Target, a bacterial YcfA family protein: MTVVTGKALARALEKRGWSLLRISGSHHIYGKAGSIVRLSIPIHGSKPLKQGLARHLLKLADIDQEDI

Starting nanobody, numbered sequentially along the chain: QVQLVETGGGLVQPGGSLRLSCTASGFTISFGWMHWVRQAPGKGLEWLSSISSYGYYTSYADSVKGRFTISRDNAKNTLYLQMNSLQPDDTAVYFCARTQFRGLGYERAYWGQGTQVTVSS

Computed backbone of the complex, before any changes:
């Protein structure tokens, strides 16, 4: 997957048991039971995440990009 | 004060359909996962379905898969259960519930008071 949107990442997180905790501006904050990791995802309609940010968030979430 | 209120129960003939609603007040249902659970007369709680914060993930118990559909309308702060092909075994009090994390663990689940569904031939 060459382009990852904030919505696509949120969808992938929810499929893996992550829960939306709060919204701060455009940033949707996700967490998962038993983890202190928090993921802040800017969601702007269908706009893609910056490539570096998408890679960083996927790594923190332990998600292979091919599985999105 | 946090509150969940189920509506839409009633008496229906076998093969019929009902749509249950669960409206939240005092919190936003998108913050957390929502669930439907039922309790048949004289039995324990049976989990039926769950839906993630924005609805990208849903899951169902085998007993209702294909007949029941969970959905949510976050703008109306409301959870739904569409129940089709109802049978007498579906007779129960139906509850919605919400789960959410706080820190490293779960907060206690919030439950509604329930709505009665009776399927009678």
């Amino acid at each position: 997957m060459t382009v990852v949107t904030g919505k696509a990442l949120a969808r992938a997180l929810e499929k893996r048991g992550w829960s939306l905790l709060r919204i701060s501006g455009s940033h949707h904050i996700y967490g998962k039971a038993g983890s202190i990791v928090r993921l802040s995802i800017p969601i702007h309609g269908s706009k893609p995440l910056k490539q570096g940010l998408a890679r960083h968030l996927l790594k923190l979430a332990d998600i292979d990009q091919e599985d999105i | 004060q946090v509150q969940l209120v189920e509506t839409g129960g009633g008496l229906v003939q076998p093969g019929g359909s009902l749509r249950l609603s669960c409206t939240a007040s005092g919190f936003t249902i998108s913050f957390g996962w929502m669930h439907w659970v039922r309790q048949a007369p004289g039995k324990g709680l049976e989990w039926l379905s769950s839906i993630s914060s924005y609805g990208y993930y849903t899951s169902y118990a085998d007993s209702v898969k294909g007949r029941f559909t969970i959905s949510r309308d976050n703008a109306k702060n409301t959870l739904y259960l569409q129940m089709n092909s109802l049978q007498p075994d579906d007779t129960a009090v139906y509850f919605c519930a919400r789960t959410q994390f706080r820190g490293l663990g779960y907060e206690r689940a919030y439950w509604g008071q329930g709505t009665q569904v009776t399927v009678s031939s």

All structures and binding outcomes here are model predictions, so experiments could show something different.

## Trial 1: S30->I

With S30->I in CDR1, predicted affinity rises over the starting design. Serine only grazes target L20, whereas isoleucine packs against it, although binder S53 loses its own packing there. Covering a leucine with a nonpolar side chain likely explains the gain. The swap is kept.

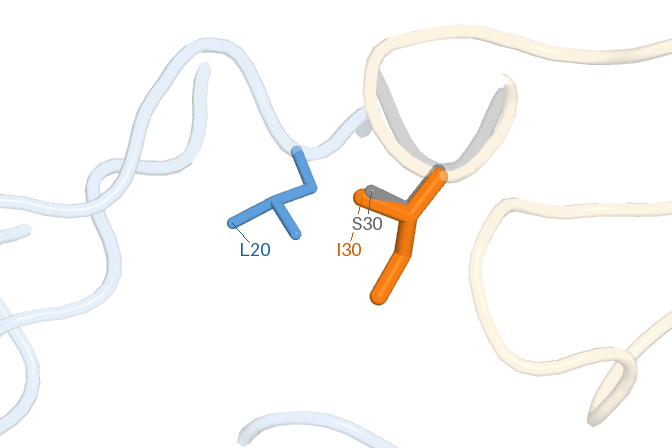
S30->I beside target L20, with the old side chain gray, the new one orange and target residues blue. The close-ups each come from a single predicted structure, whose polar contacts are dashed; the text follows the consensus of the predictions, so the two can differ.

## Trial 2: S53->N

S53->N in CDR2 is predicted to stabilize the complex. Asparagine retains serine's hydrogen bond to the target L20 backbone, adds packing on target S19 and L20, and bonds to target E14 through its own backbone. This apparently outweighs losing binder Q100's hydrogen bonds to S19 and L20 and binder L104's packing on target G34. N53 carries forward.

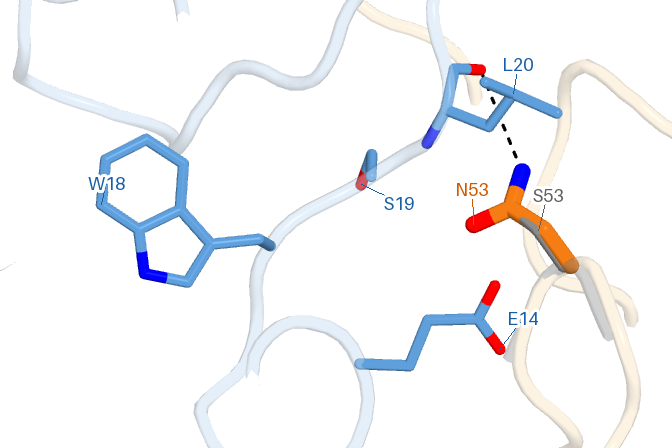
S53->N with target E14, W18, S19 and L20.

## Trial 3: N53->E

The N53->E variant is expected to bind far less strongly than the best design so far. It cannot be placed reliably on the target, so its contacts are unknown. Glutamate may be too long for asparagine's spot, and its charge may repel target E14. N53 stays.

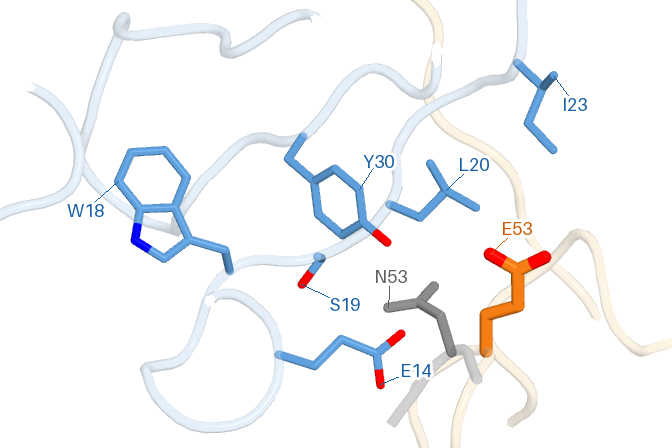
N53->E near target E14, S19 and L20.

## Trial 4: F31->L

Following F31->L in CDR1, the modelled complex shows impaired binding. Phenylalanine lies along a target strand, touching L20, L21, R22 and I23, while leucine reaches only L20 and R22. A broad ring seems to cover this stretch better, and F31 is retained.

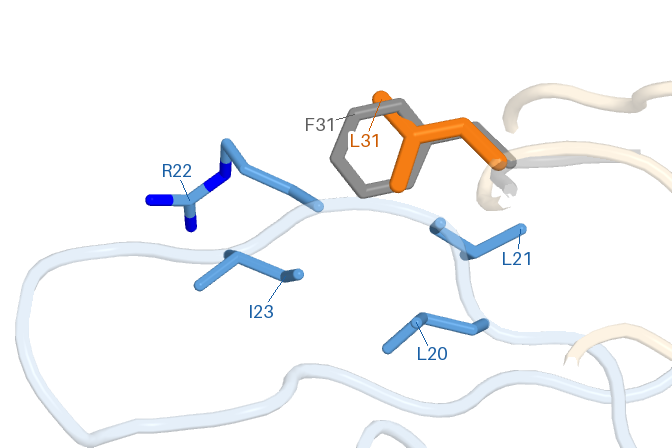
F31->L against target L20, L21, R22 and I23.

## Trial 5: N53->Y

In short, the prediction for N53->Y is much worse. No dependable bound structure emerges. A bulky ring probably cannot fit where asparagine nestles against target S19 and L20, and the swap is dropped.

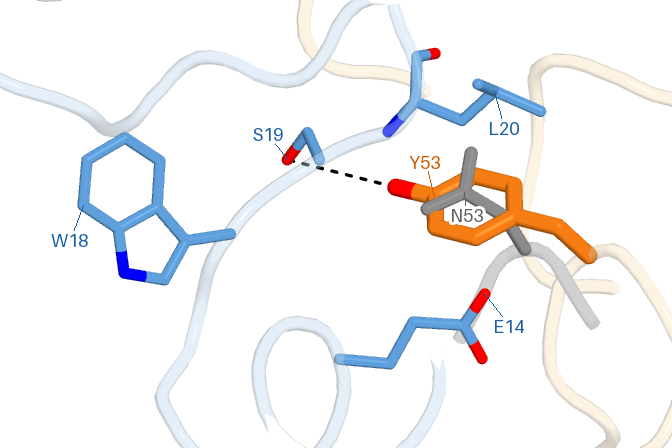
N53->Y with target E14, W18, S19 and L20.

## Trial 6: I30->Y and Y56->D

With I30->Y and Y56->D, the binder's predicted hold is far looser, and its position on the target is uncertain. Previously, binder I30 touches target L20, and Y56 in CDR2 rests on the target helix at A10, R11 and E14. Aspartate would cover less helix and bring negative charge near E14, but either swap could be responsible. Neither is kept.

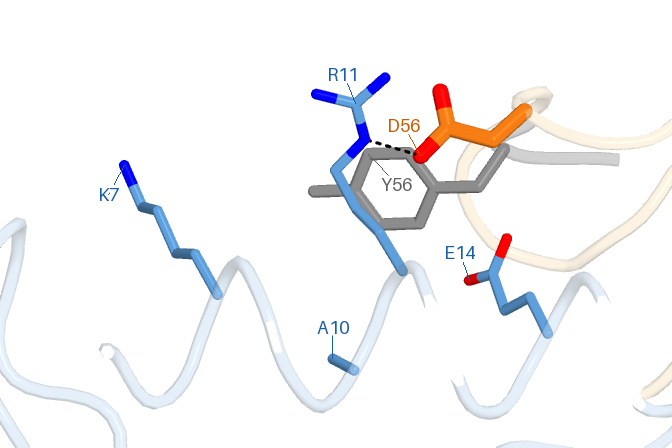
Y56->D beside target K7, A10, R11 and E14.

## Trial 7: Y56->E and F101->L

For the variant with Y56->E and F101->L, computed affinity falls sharply. There is no trustworthy arrangement to read new contacts from. The pair removes both the ring on the target helix and the CDR3 ring that touches target S19, L21, G31, K32 and A33, so their effects cannot be separated. Both swaps are discarded.

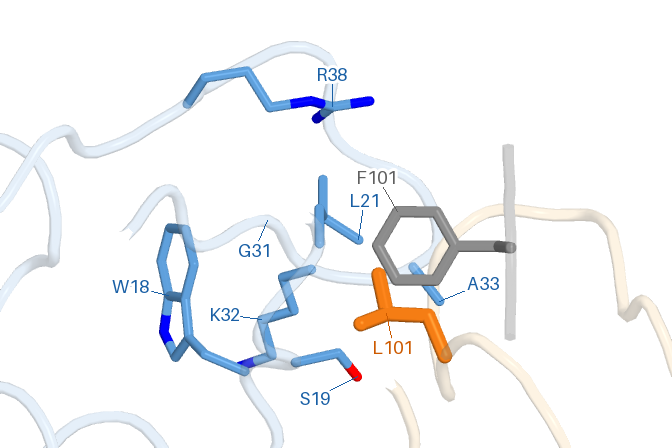
F101->L near target S19, L21, K32 and A33, with the variant laid onto the earlier design's pose.

## Trial 8: N53->S and Y54->G

Together, N53->S and Y54->G greatly destabilize the modelled complex. Serine still contacts target L20 but loses target E14 and S19. Glycine keeps its backbone bond to E14, yet gives up tyrosine's packing on target E14, L20 and H28 and its hydrogen bond to H28. Binder I30 also leaves L20, and binder G103 loses its bond to target R38. The smaller side chains probably hollow out the interface, and neither carries forward.

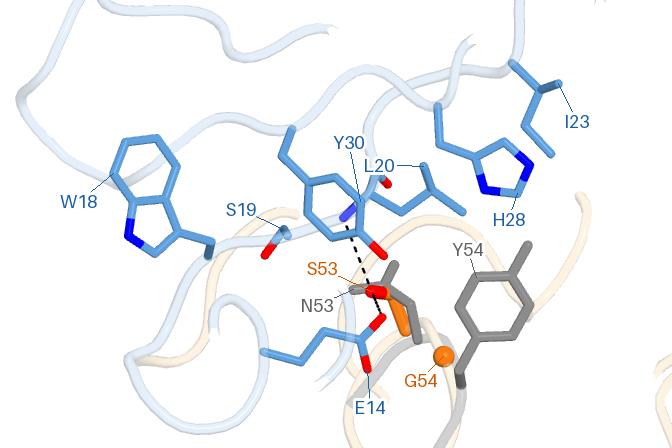
N53->S and Y54->G with target E14, S19, L20 and H28.

## Trial 9: W33->Y and Y56->W

The variant with W33->Y and Y56->W is predicted to bind much less strongly. In CDR1, binder Y33 trades tryptophan's contact with target G17 for packing on target S19 and hydrogen bonds to the target backbone at E14 and W18. Binder W56 keeps the helix contacts and adds target K7. Although binder G103 loses its bond to target R38, the contacts do not explain so large a drop. The pair is rejected.

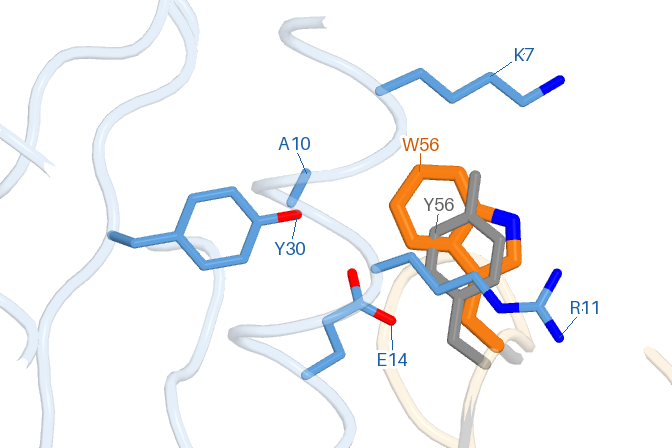
Y56->W against target K7, A10, R11 and E14.

## Trial 10: Y57->K and F101->V

Following Y57->K and F101->V, predicted binding improves. Lysine in CDR2 packs against target K15, as tyrosine does. Valine holds target S19, L21 and A33 but releases G31 and K32, while binder L104 gains contact with target S35. These shifts offer no clear cause, and neither swap can take the credit alone. Both join the best design so far.

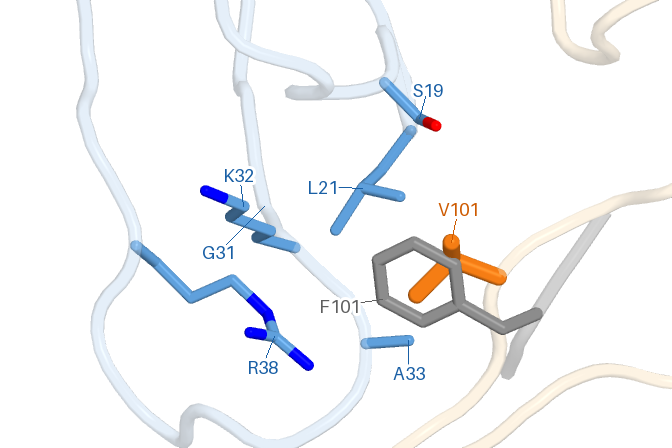
F101->V with target S19, L21, G31, K32 and A33.

## Trial 11: I30->L and K57->A

In a word, the prediction for I30->L with K57->A is better. Leucine sits on target L20 as isoleucine does, while alanine gives up lysine's packing on target K15 and only brushes K15 and E14. Removing a positive charge beside K15 may help, or leucine may fit better. Both swaps are kept.

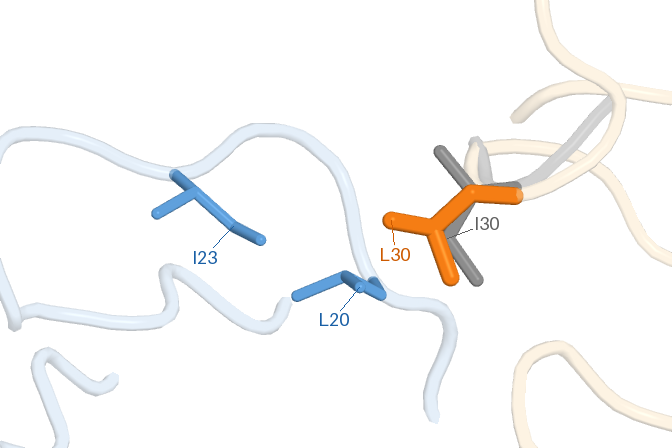
I30->L beside target L20 and I23.

## Trial 12: F31->Y

F31->Y leaves the binder's computed hold about the same. Both rings span target L20 through I23, and the added hydroxyl finds no hydrogen bond with the target, suggesting that the ring is what matters. The best design so far keeps F31.

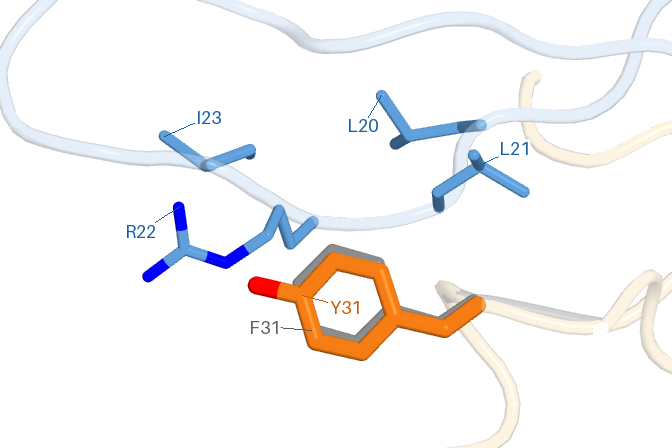
F31->Y along target L20, L21, R22 and I23.

## Trial 13: Y54->L and Y56->T

With Y54->L and Y56->T, predicted affinity falls steeply, and no reliable binding position is found. Leucine cannot reproduce binder Y54's hydrogen bond to target H28, and threonine offers the target helix less surface than Y56. Either loss could contribute, and both tyrosines stay.

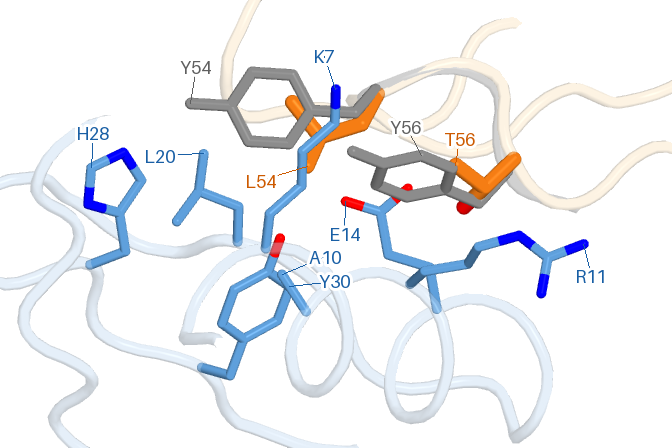
Y54->L and Y56->T near target R11, E14, L20 and H28, with the variant overlaid on the earlier design's pose.

## Trial 14: S52->D and Y106->W

S52->D with Y106->W is predicted to destabilize the complex severely, leaving the new contacts unresolved. Before the swaps, binder S52 in CDR2 packs against and hydrogen-bonds to target E14, and binder Y106 in CDR3 touches target A33. Repulsion between aspartate and E14 is plausible, as is crowding by tryptophan. Neither swap is adopted.

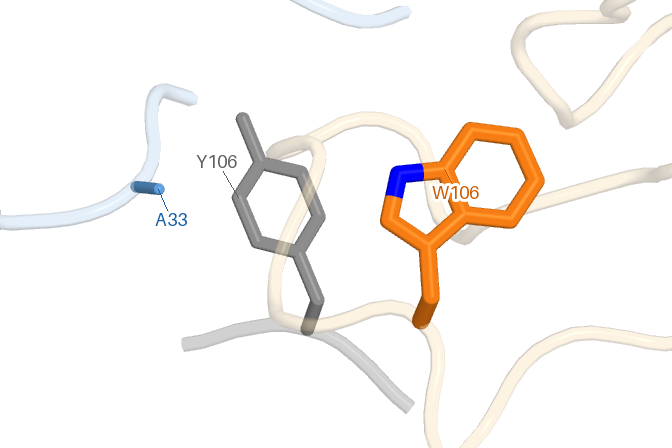
Y106->W beside target A33, with the variant superimposed on the earlier design's pose.

## Trial 15: N53->S

The variant with N53->S alone is expected to bind less strongly. Serine still touches target L20 but lacks asparagine's packing on target S19 and hydrogen bonds to target E14 and L20. Binder V101 also slips off target S19 and L21. Backbone bonds rearrange: binder G32 gains target L20, binder R102 gains target R38, and binder G105 replaces L104 at target G34. These apparently fail to compensate, and N53 stays.

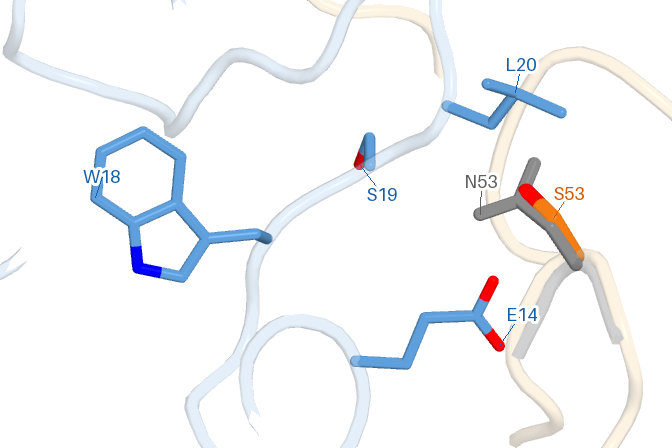
N53->S with target E14, W18, S19 and L20.

## Trial 16: W33->P and Y56->L

Following W33->P and Y56->L, modelled binding is badly impaired. Proline scarcely reaches target S19, losing tryptophan's packing on target G17 and S19 and hydrogen bonds to W18 and S19. Leucine exchanges target A10 for K15. Backbone bonds to target E14 appear at binder G55 and L56 but vanish at N53, and binder Y54 leaves target H28. Either swap may drive this disruption, and both are dropped.

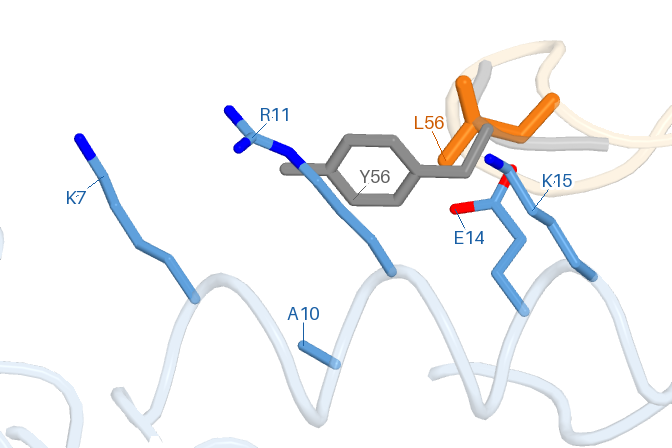
Y56->L against target A10, R11, E14 and K15.

## What the target wants

The best design overall comes from trial 11. It carries L30, N53, A57 and V101 and is predicted to bind far better than the start, with a confidently modelled interface.

Final sequence: QVQLVETGGGLVQPGGSLRLSCTASGFTILFGWMHWVRQAPGKGLEWLSSISNYGYATSYADSVKGRFTISRDNAKNTLYLQMNSLQPDDTAVYFCARTQVRGLGYERAYWGQGTQVTVSS

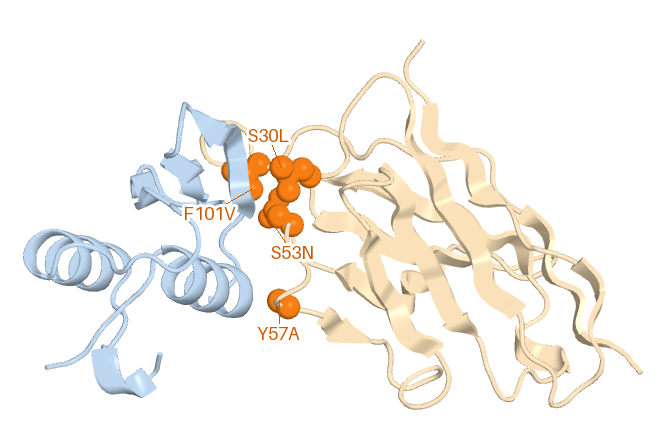
The final complex, with the target pale blue, the binder pale orange and side chains that differ from the start as orange spheres.

Along the target's L20 to I23 strand, the predictions favor leucine or isoleucine at binder position 30 and phenylalanine or tyrosine at 31. At binder position 53 they favor asparagine, compact and neutral, which links target E14 to that strand.

They also favor keeping binder W33 by target S19, binder S52 on target E14, binder Y54 against target H28 and binder Y56 on the helix, though all were tested only in paired swaps. Binder positions 57 and 101 accept small side chains such as alanine and valine. In CDR3, G103 and L104 supply backbone bonds to target R38 and G34, and binder Y106 covers target A33.

The predictions disfavor serine and especially glutamate or tyrosine at binder position 53, and loss of the ring at 31. Every variant placing an acidic side chain near target E14 also fares far worse, although charge is never isolated as the cause.